Side-chain edits in a minibinder for a TolC family protein

The target was a TolC family protein from Rubritalea tangerina, possibly a single domain of it, and the binder was a 64-residue miniprotein.

Target sequence: MFSVDLLKLTRADETTEEAAARLNQLKRQHEIAVRAGKRELRTSNAQLRALELEKKALELELKAQQALYAKGDVRESEVASVQAKLARAESALVNAQNARAAKVDALESLTLLERGKLE

Starting binder: MNDFIIEAIIEAITHIILVLLKYPDSKQFNKIFKELPIVIQSFIDVLKDIIDDDDDDDDDKKKK

No experimental measurements were involved: all structures and effects on binding were computed predictions.

The starting binder laid two helices along a largely helical surface of the target. On the first, I5, A8, I9, A12, I16 and V19 followed the target from A50 to L68, while H15 hydrogen-bonded to target E61, and E11 and K22 formed salt bridges with target K85 and D73. Binder Y23, in the connecting loop, lay against target L68 and K71. The second helix ran back the other way, with F29, I32, L36, V39 and F43 covering the target from K71 to L53, and E35 and D49 pairing with target K63 and R49.

Each mutant carried two binder edits and was compared with the parent sequence, the best design up to that point.

1. With F29I and S42N, predicted affinity was essentially unchanged, and the parent sequence was kept. The binder's F29 ring had covered target A64, A67, L68 and K71, whereas isoleucine only grazed A67 and K71. N42 rested on target L53 as serine had. Binder Y23 gained packing on target D73, and binder K31 no longer sat near the like-charged target K63, which may have offset the loss.

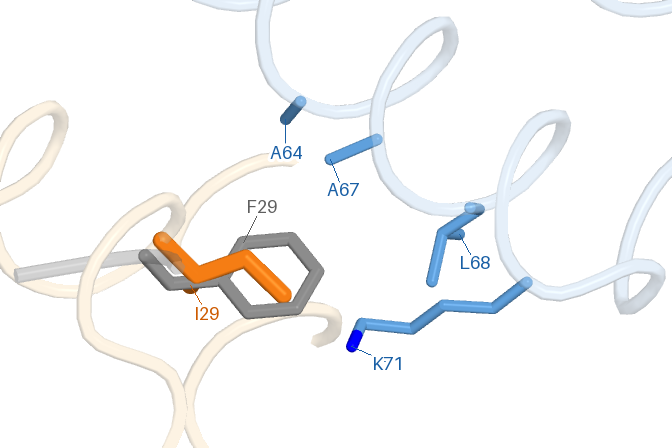
F29I beside target A64, A67, L68 and K71, with the old side chain in gray, the new one in orange and target residues in blue. In every panel, a dashed line is a polar contact in that particular model; a bond that most other predictions lack is treated as absent in the text.

2. I16N together with F43H was predicted to diminish binding. Binder I16 had packed against target L60 and E61, but the polar asparagine merely brushed A57. H43 kept phenylalanine's contact with target L53, added A50 and E54, and hydrogen-bonded to the A50 backbone. The binder shifted, and its I5 and A8 lost their packing. The new hydrogen bond apparently did not repay the nonpolar contact given up.

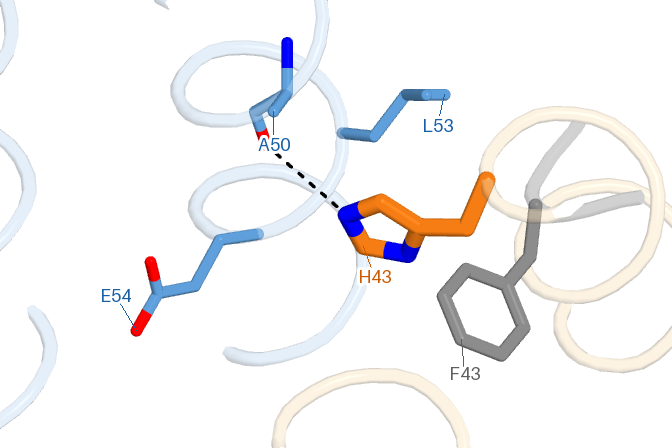
F43H with target A50, L53 and E54.

3. The mutant carrying I32E and V39I left predicted affinity about level and was not adopted. Binder I32 had touched target L60, K63 and A64; glutamate retained only K63, whose charge it complements. Position 39 moved from target K56 and A57 to L53. Binder F33 came to rest on target L60 and K63, perhaps standing in for the isoleucine.

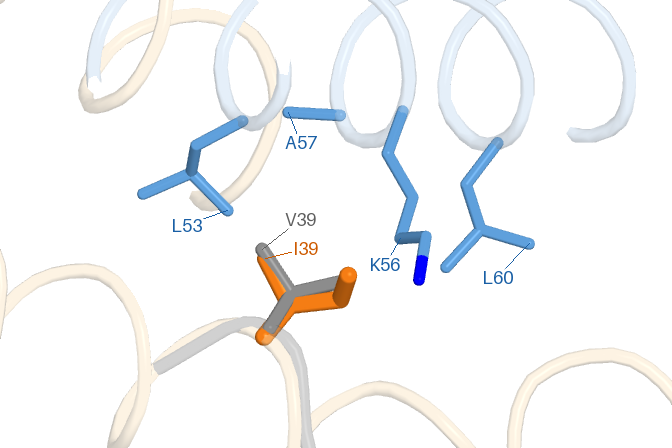
V39I with target L53, K56, A57 and L60.

4. On introducing E11V and A12V, predicted affinity fell sharply, and no reliable binding pose emerged. Binder E11 had paired with target K85, which valine cannot do. Binder A12 had fitted against target A57 and E61, where a branched side chain might hold the helices apart. Either edit could have been responsible.

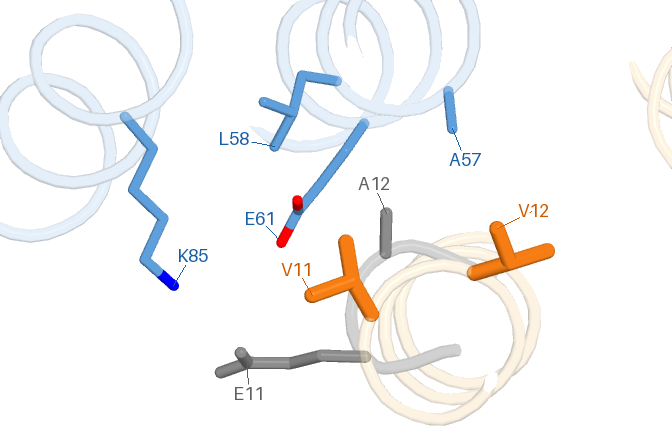
A12V and E11V, laid onto the parent's pose, with target A57, L58, E61 and K85.

5. Q28N and E35Y were predicted to diminish binding greatly, leaving the binder's placement uncertain. Binder Q28 had lain on target A67, while E35 both packed on target L60 and formed a salt bridge with K63. Asparagine shortened the first side chain, and tyrosine replaced the second with an uncharged ring, plausibly a poorer partner for lysine.

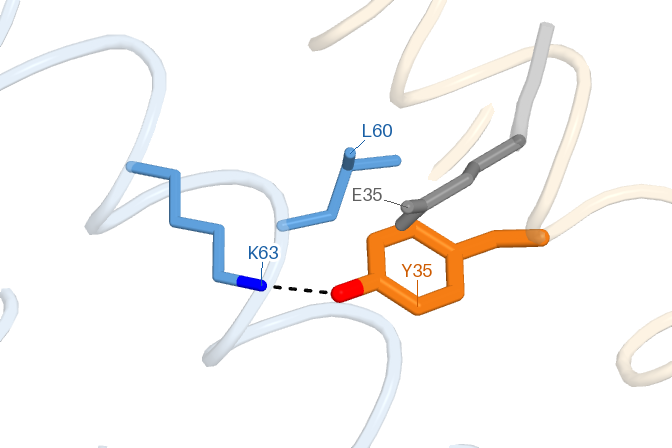
E35Y with target L60 and K63.

6. Combining E11W with E35D brought a steep fall in predicted affinity, with no dependable pose. Tryptophan removed the binder charge facing target K85. Aspartate kept the charge at position 35 but is a methylene group shorter, and may have been unable to span target L60 and K63. The two effects could not be separated.

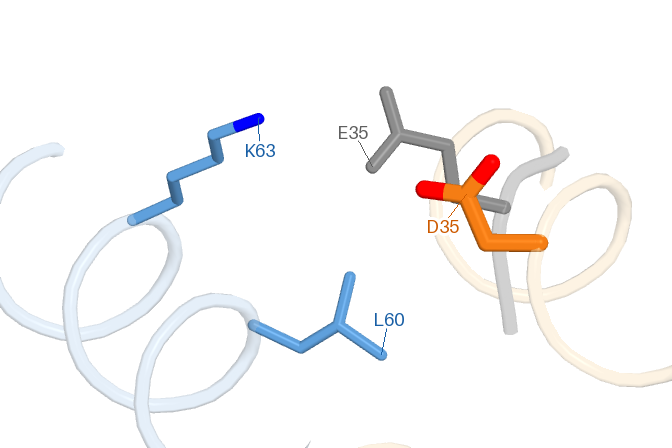
E35D with target L60 and K63.

7. For M1W with I9L, predicted affinity fell a long way, and the complex could not be modelled with confidence. Binder M1 had touched target A50, and I9 had packed on target L53 and E54. Both replacements were hydrophobic, so the bulk of tryptophan or the different branching of leucine was a likelier cause than polarity.

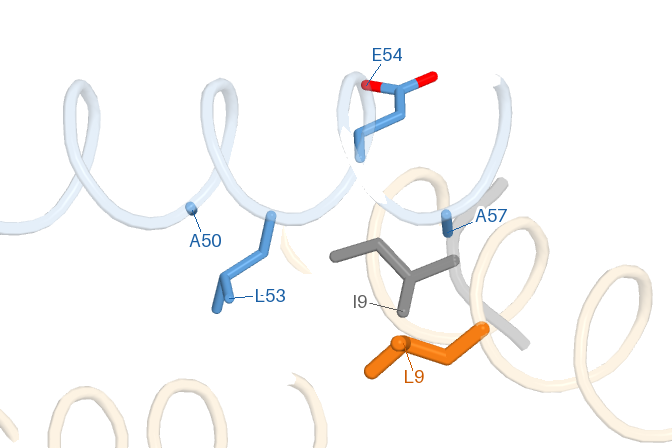
I9L with target A50, L53, E54 and A57.

8. The pair F29M and F43Y was predicted to diminish binding markedly. Methionine held only target A64 from the patch that binder F29 had covered, while Y43 stayed on target L53. Since the first mutant had tolerated reduced packing at position 29, tyrosine's added hydroxyl was a reasonable suspect, although the contacts did not explain so large a fall.

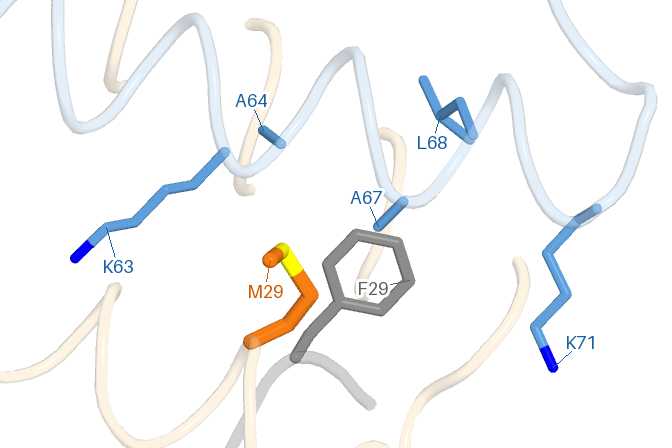
F29M with target K63, A64, A67, L68 and K71.

9. With V46L and K64N, predicted affinity rose, and this mutant became the parent sequence. Binder V46 had only just reached target A50 and L53; the longer leucine packed against both and against R49. Binder position 64, at the chain's end, made no lasting target contact as lysine or asparagine. Better filling of the nonpolar surface by leucine was therefore the likelier explanation, though the edit was not tested alone.

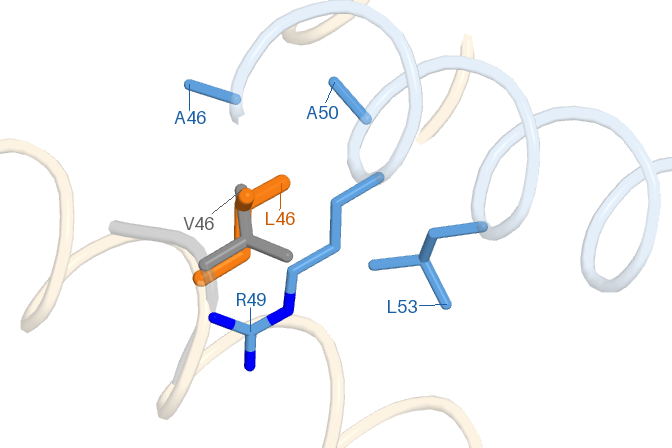
V46L with target A46, R49, A50 and L53.

10. When E11K was paired with A12V, predicted affinity fell far below that of the new parent sequence. Binder K11 lay against target E54, and the salt bridge to target K85 was gone. V12 only skimmed E54 instead of sitting on target A57 and E61, and binder M1 and A8 lost their contacts. Both mutants containing A12V had fared badly, suggesting little room there, but both had also lost E11.

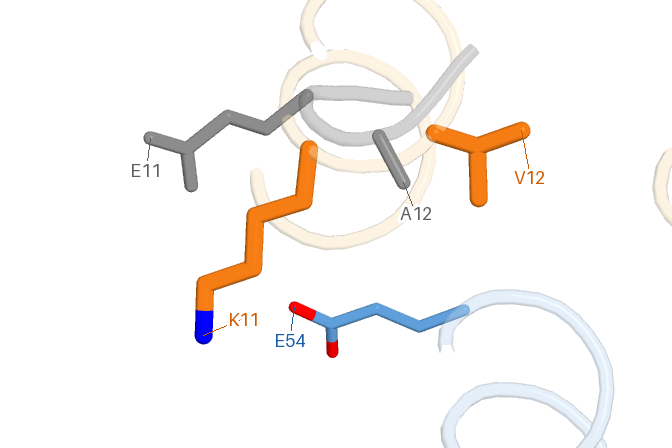
A12V and E11K near target E54, with the old binder laid onto the new pose.

11. L46A and D49H were predicted to diminish binding severely. Alanine gave up all the packing of binder L46 on target R49, A50 and L53, and histidine made only glancing contact with R49, where binder D49 had formed a salt bridge. Farther off, binder K22 and Y23 lost contacts with target D73 and K71. Removing both grips on R49 probably loosened the whole binder.

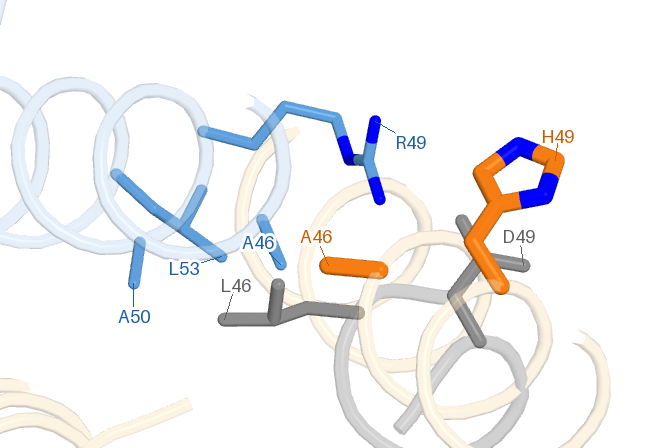
L46A and D49H with target A46, R49, A50 and L53.

12. The edits I32E and D45W sent predicted affinity down sharply, and no convincing pose was found. Glutamate again replaced the binder isoleucine that lay on target L60, K63 and A64, while D45 had no persistent target contact to lose. Because I32E had been tolerated in mutant 3, suspicion fell on the tryptophan, although the earlier V39I might have been compensating.

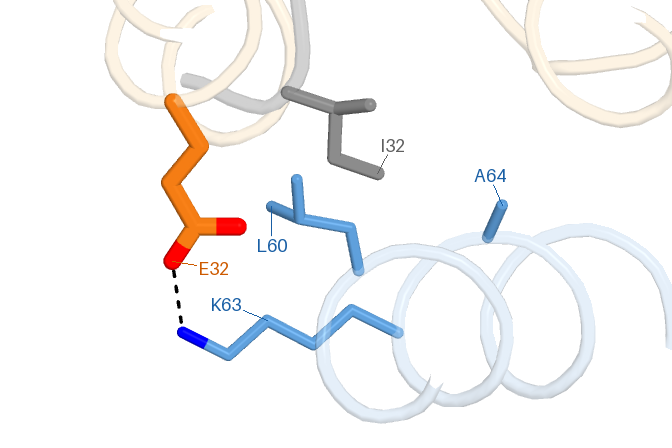
I32E with target L60, K63 and A64.

13. With I32S and F43W, predicted affinity again fell heavily, and the binding position was unresolved. Serine offered little to target L60, K63 and A64, lacking both isoleucine's nonpolar bulk and glutamate's charge. Tryptophan enlarged the binder ring facing target L53 and may have crowded it.

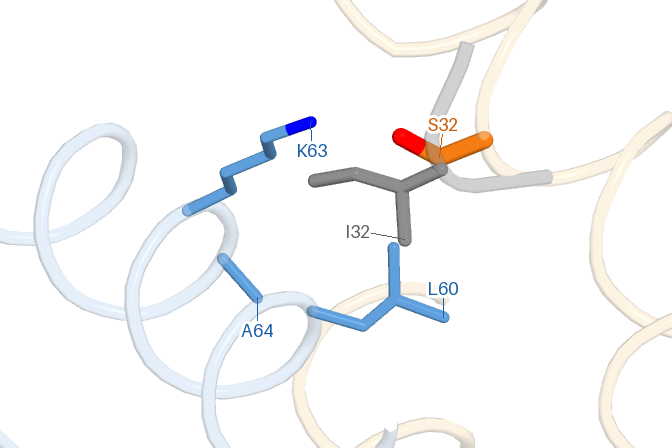
I32S, laid onto the parent's pose, with target L60, K63 and A64.

14. K22F plus D45F was predicted to diminish binding substantially, with no trustworthy pose. Phenylalanine could not replace the salt bridge between binder K22 and target D73. Both aromatic replacements of binder D45 had now accompanied large falls, hinting that this position preferred a polar surface residue, though target contacts offered no explanation.

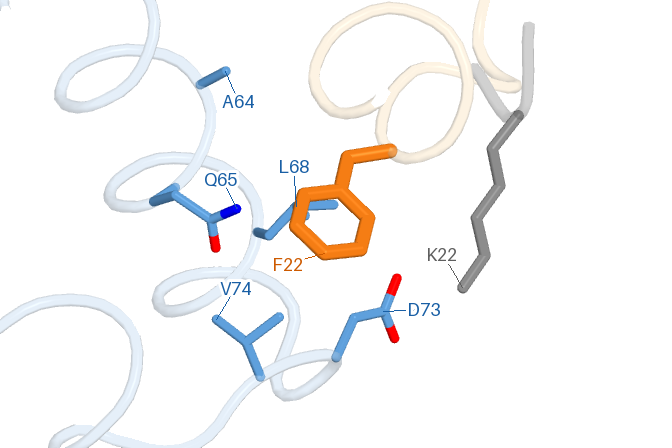
K22F, laid onto the parent's pose, with target A64, Q65, L68, D73 and V74.

15. After Y23M and Q28D, predicted affinity hardly moved, and the parent sequence stood. Binder Y23 had packed on target L68, K71 and D73 and hydrogen-bonded to D73; methionine settled on A67 and L68. D28 stayed on target A67, as glutamine had. Binder K22 also lost its salt bridge, so the polar links to target D73 appeared dispensable in this setting.

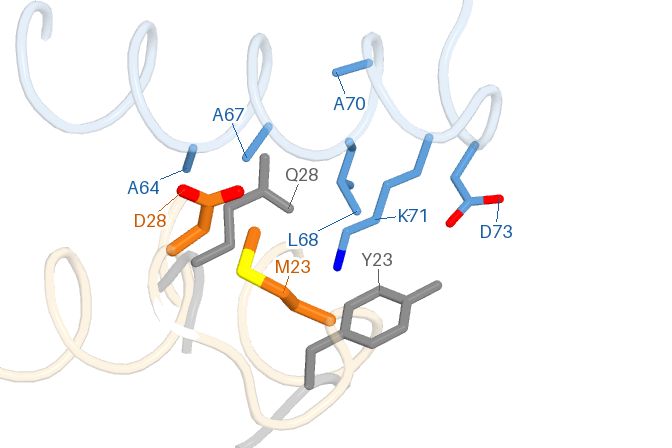
Y23M and Q28D with target A64, A67, L68, A70, K71 and D73.

16. N2L and S42E were predicted to boost binding, and the mutant was carried forward as the parent sequence. Binder E42 kept serine's contact with target L53 and added a salt bridge to K56. L2 lightly touched target A46, Q47 and A50, where asparagine had made no stable contact, while binder M1 left A46 and A50 and binder A12 left target E61. The new charge pair was the more evident gain, consistent with uncharged N42 bringing no benefit in mutant 1, but L2 may have contributed.

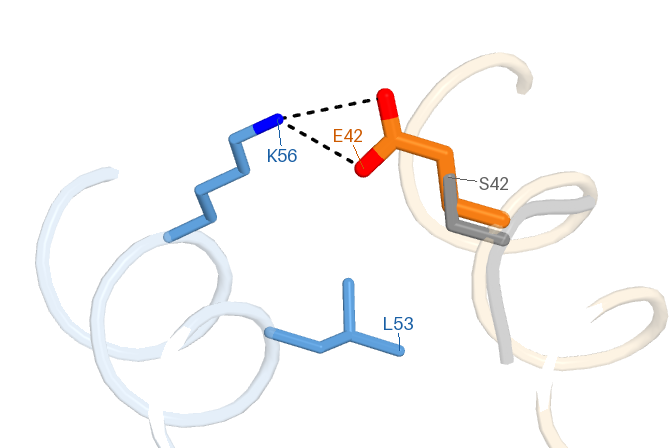
S42E with target L53 and K56.

17. M1E with S26H produced a large fall in predicted affinity. Binder M1 had only brushed target Q47, and neither E1 nor position 26, before or after the edit, held a steady target contact. Elsewhere, binder E11, V19 and F29 lost contacts with target K85, A64 and A67, respectively. The effect seemed indirect, and the contacts at the edited sites did not account for it.

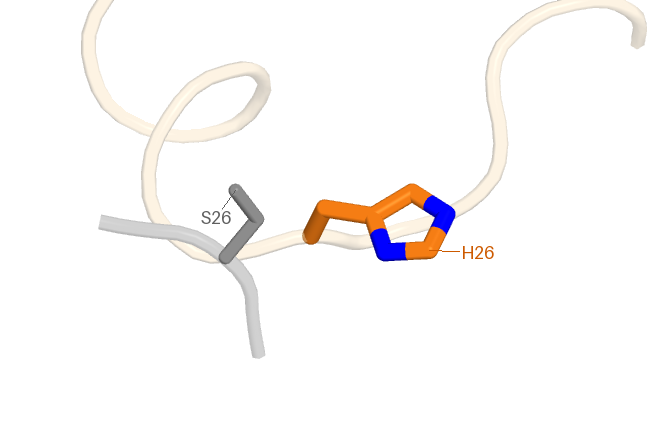
S26H, with no target residue near enough to be drawn.

18. For I5L and E11V, predicted affinity fell. Binder L5 packed on target A50 and L51 just as isoleucine had, whereas V11 lost the salt bridge to target K85 and found no substitute, making it the likelier cause. The decline was milder than with E11V and A12V in mutant 4, which added to the case against A12V, although the parent sequences differed.

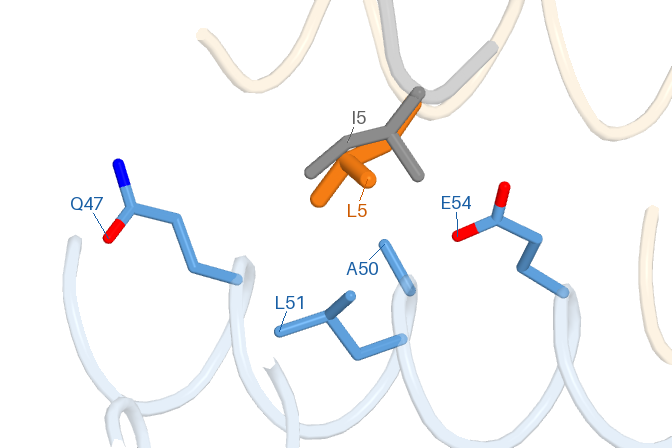
I5L with target Q47, A50, L51 and E54.

19. S26H and F43L made no appreciable difference to predicted affinity, so the parent sequence was retained. Binder L43 kept phenylalanine's contact with target L53. H26, unlike serine, packed on target A67 and K71, and binder H15 gained a hydrogen bond to target Q65. These gains may have balanced the loss of the same contacts as in mutant 17, including the E11 salt bridge. The comparison suggested that M1E had been the more damaging edit there.

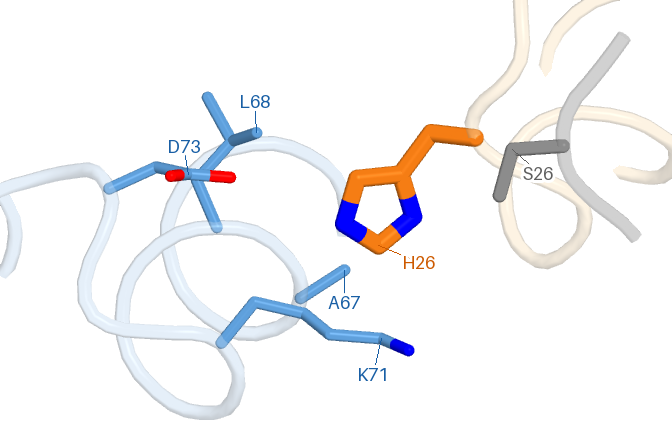
S26H with target A67, L68, K71 and D73.

The best design overall was mutant 16, which carried N2L, S42E, V46L and K64N. Its predicted affinity was far above that of the starting binder, and its interface was modelled with confidence.

Final binder: MLDFIIEAIIEAITHIILVLLKYPDSKQFNKIFKELPIVIQEFIDLLKDIIDDDDDDDDDKKKN

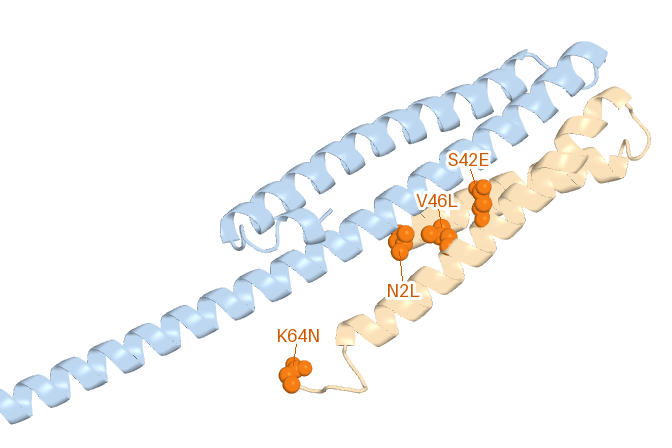
The final complex, with the target in pale blue, the binder in pale orange and the side chains that differ from the start as orange spheres.

For this target, the predictions favored a closely fitted nonpolar strip along its alanines and leucines. Binder I5, I9, I16, V19, F29, I32, L36, V39 and F43 supplied most of it, with small alanines at 8 and 12 against target E54 and A57. Position 46 did best with leucine, long enough to reach target R49, A50 and L53, and position 43 suited phenylalanine or leucine. Around the strip, the favored design placed acids opposite the target's basic residues: binder E11 with K85, E35 with K63, E42 with K56, D49 with R49 and D57 with R42. Binder H15 added a hydrogen bond to target E61. The region around binder positions 23 to 29 was more accommodating.

The predictions disfavored mutants with valine at binder position 12, asparagine at 16, alanine at 46, polar or larger rings at 43, aromatics at 45, or replacements of M1, E11, E35 or D49. Because edits always came in pairs, each of these preferences remained an inference. Overall, the predictions favored preserving the snug core, extending a side chain where it fell just short, and meeting nearby target lysines and arginines with acids long enough to reach them.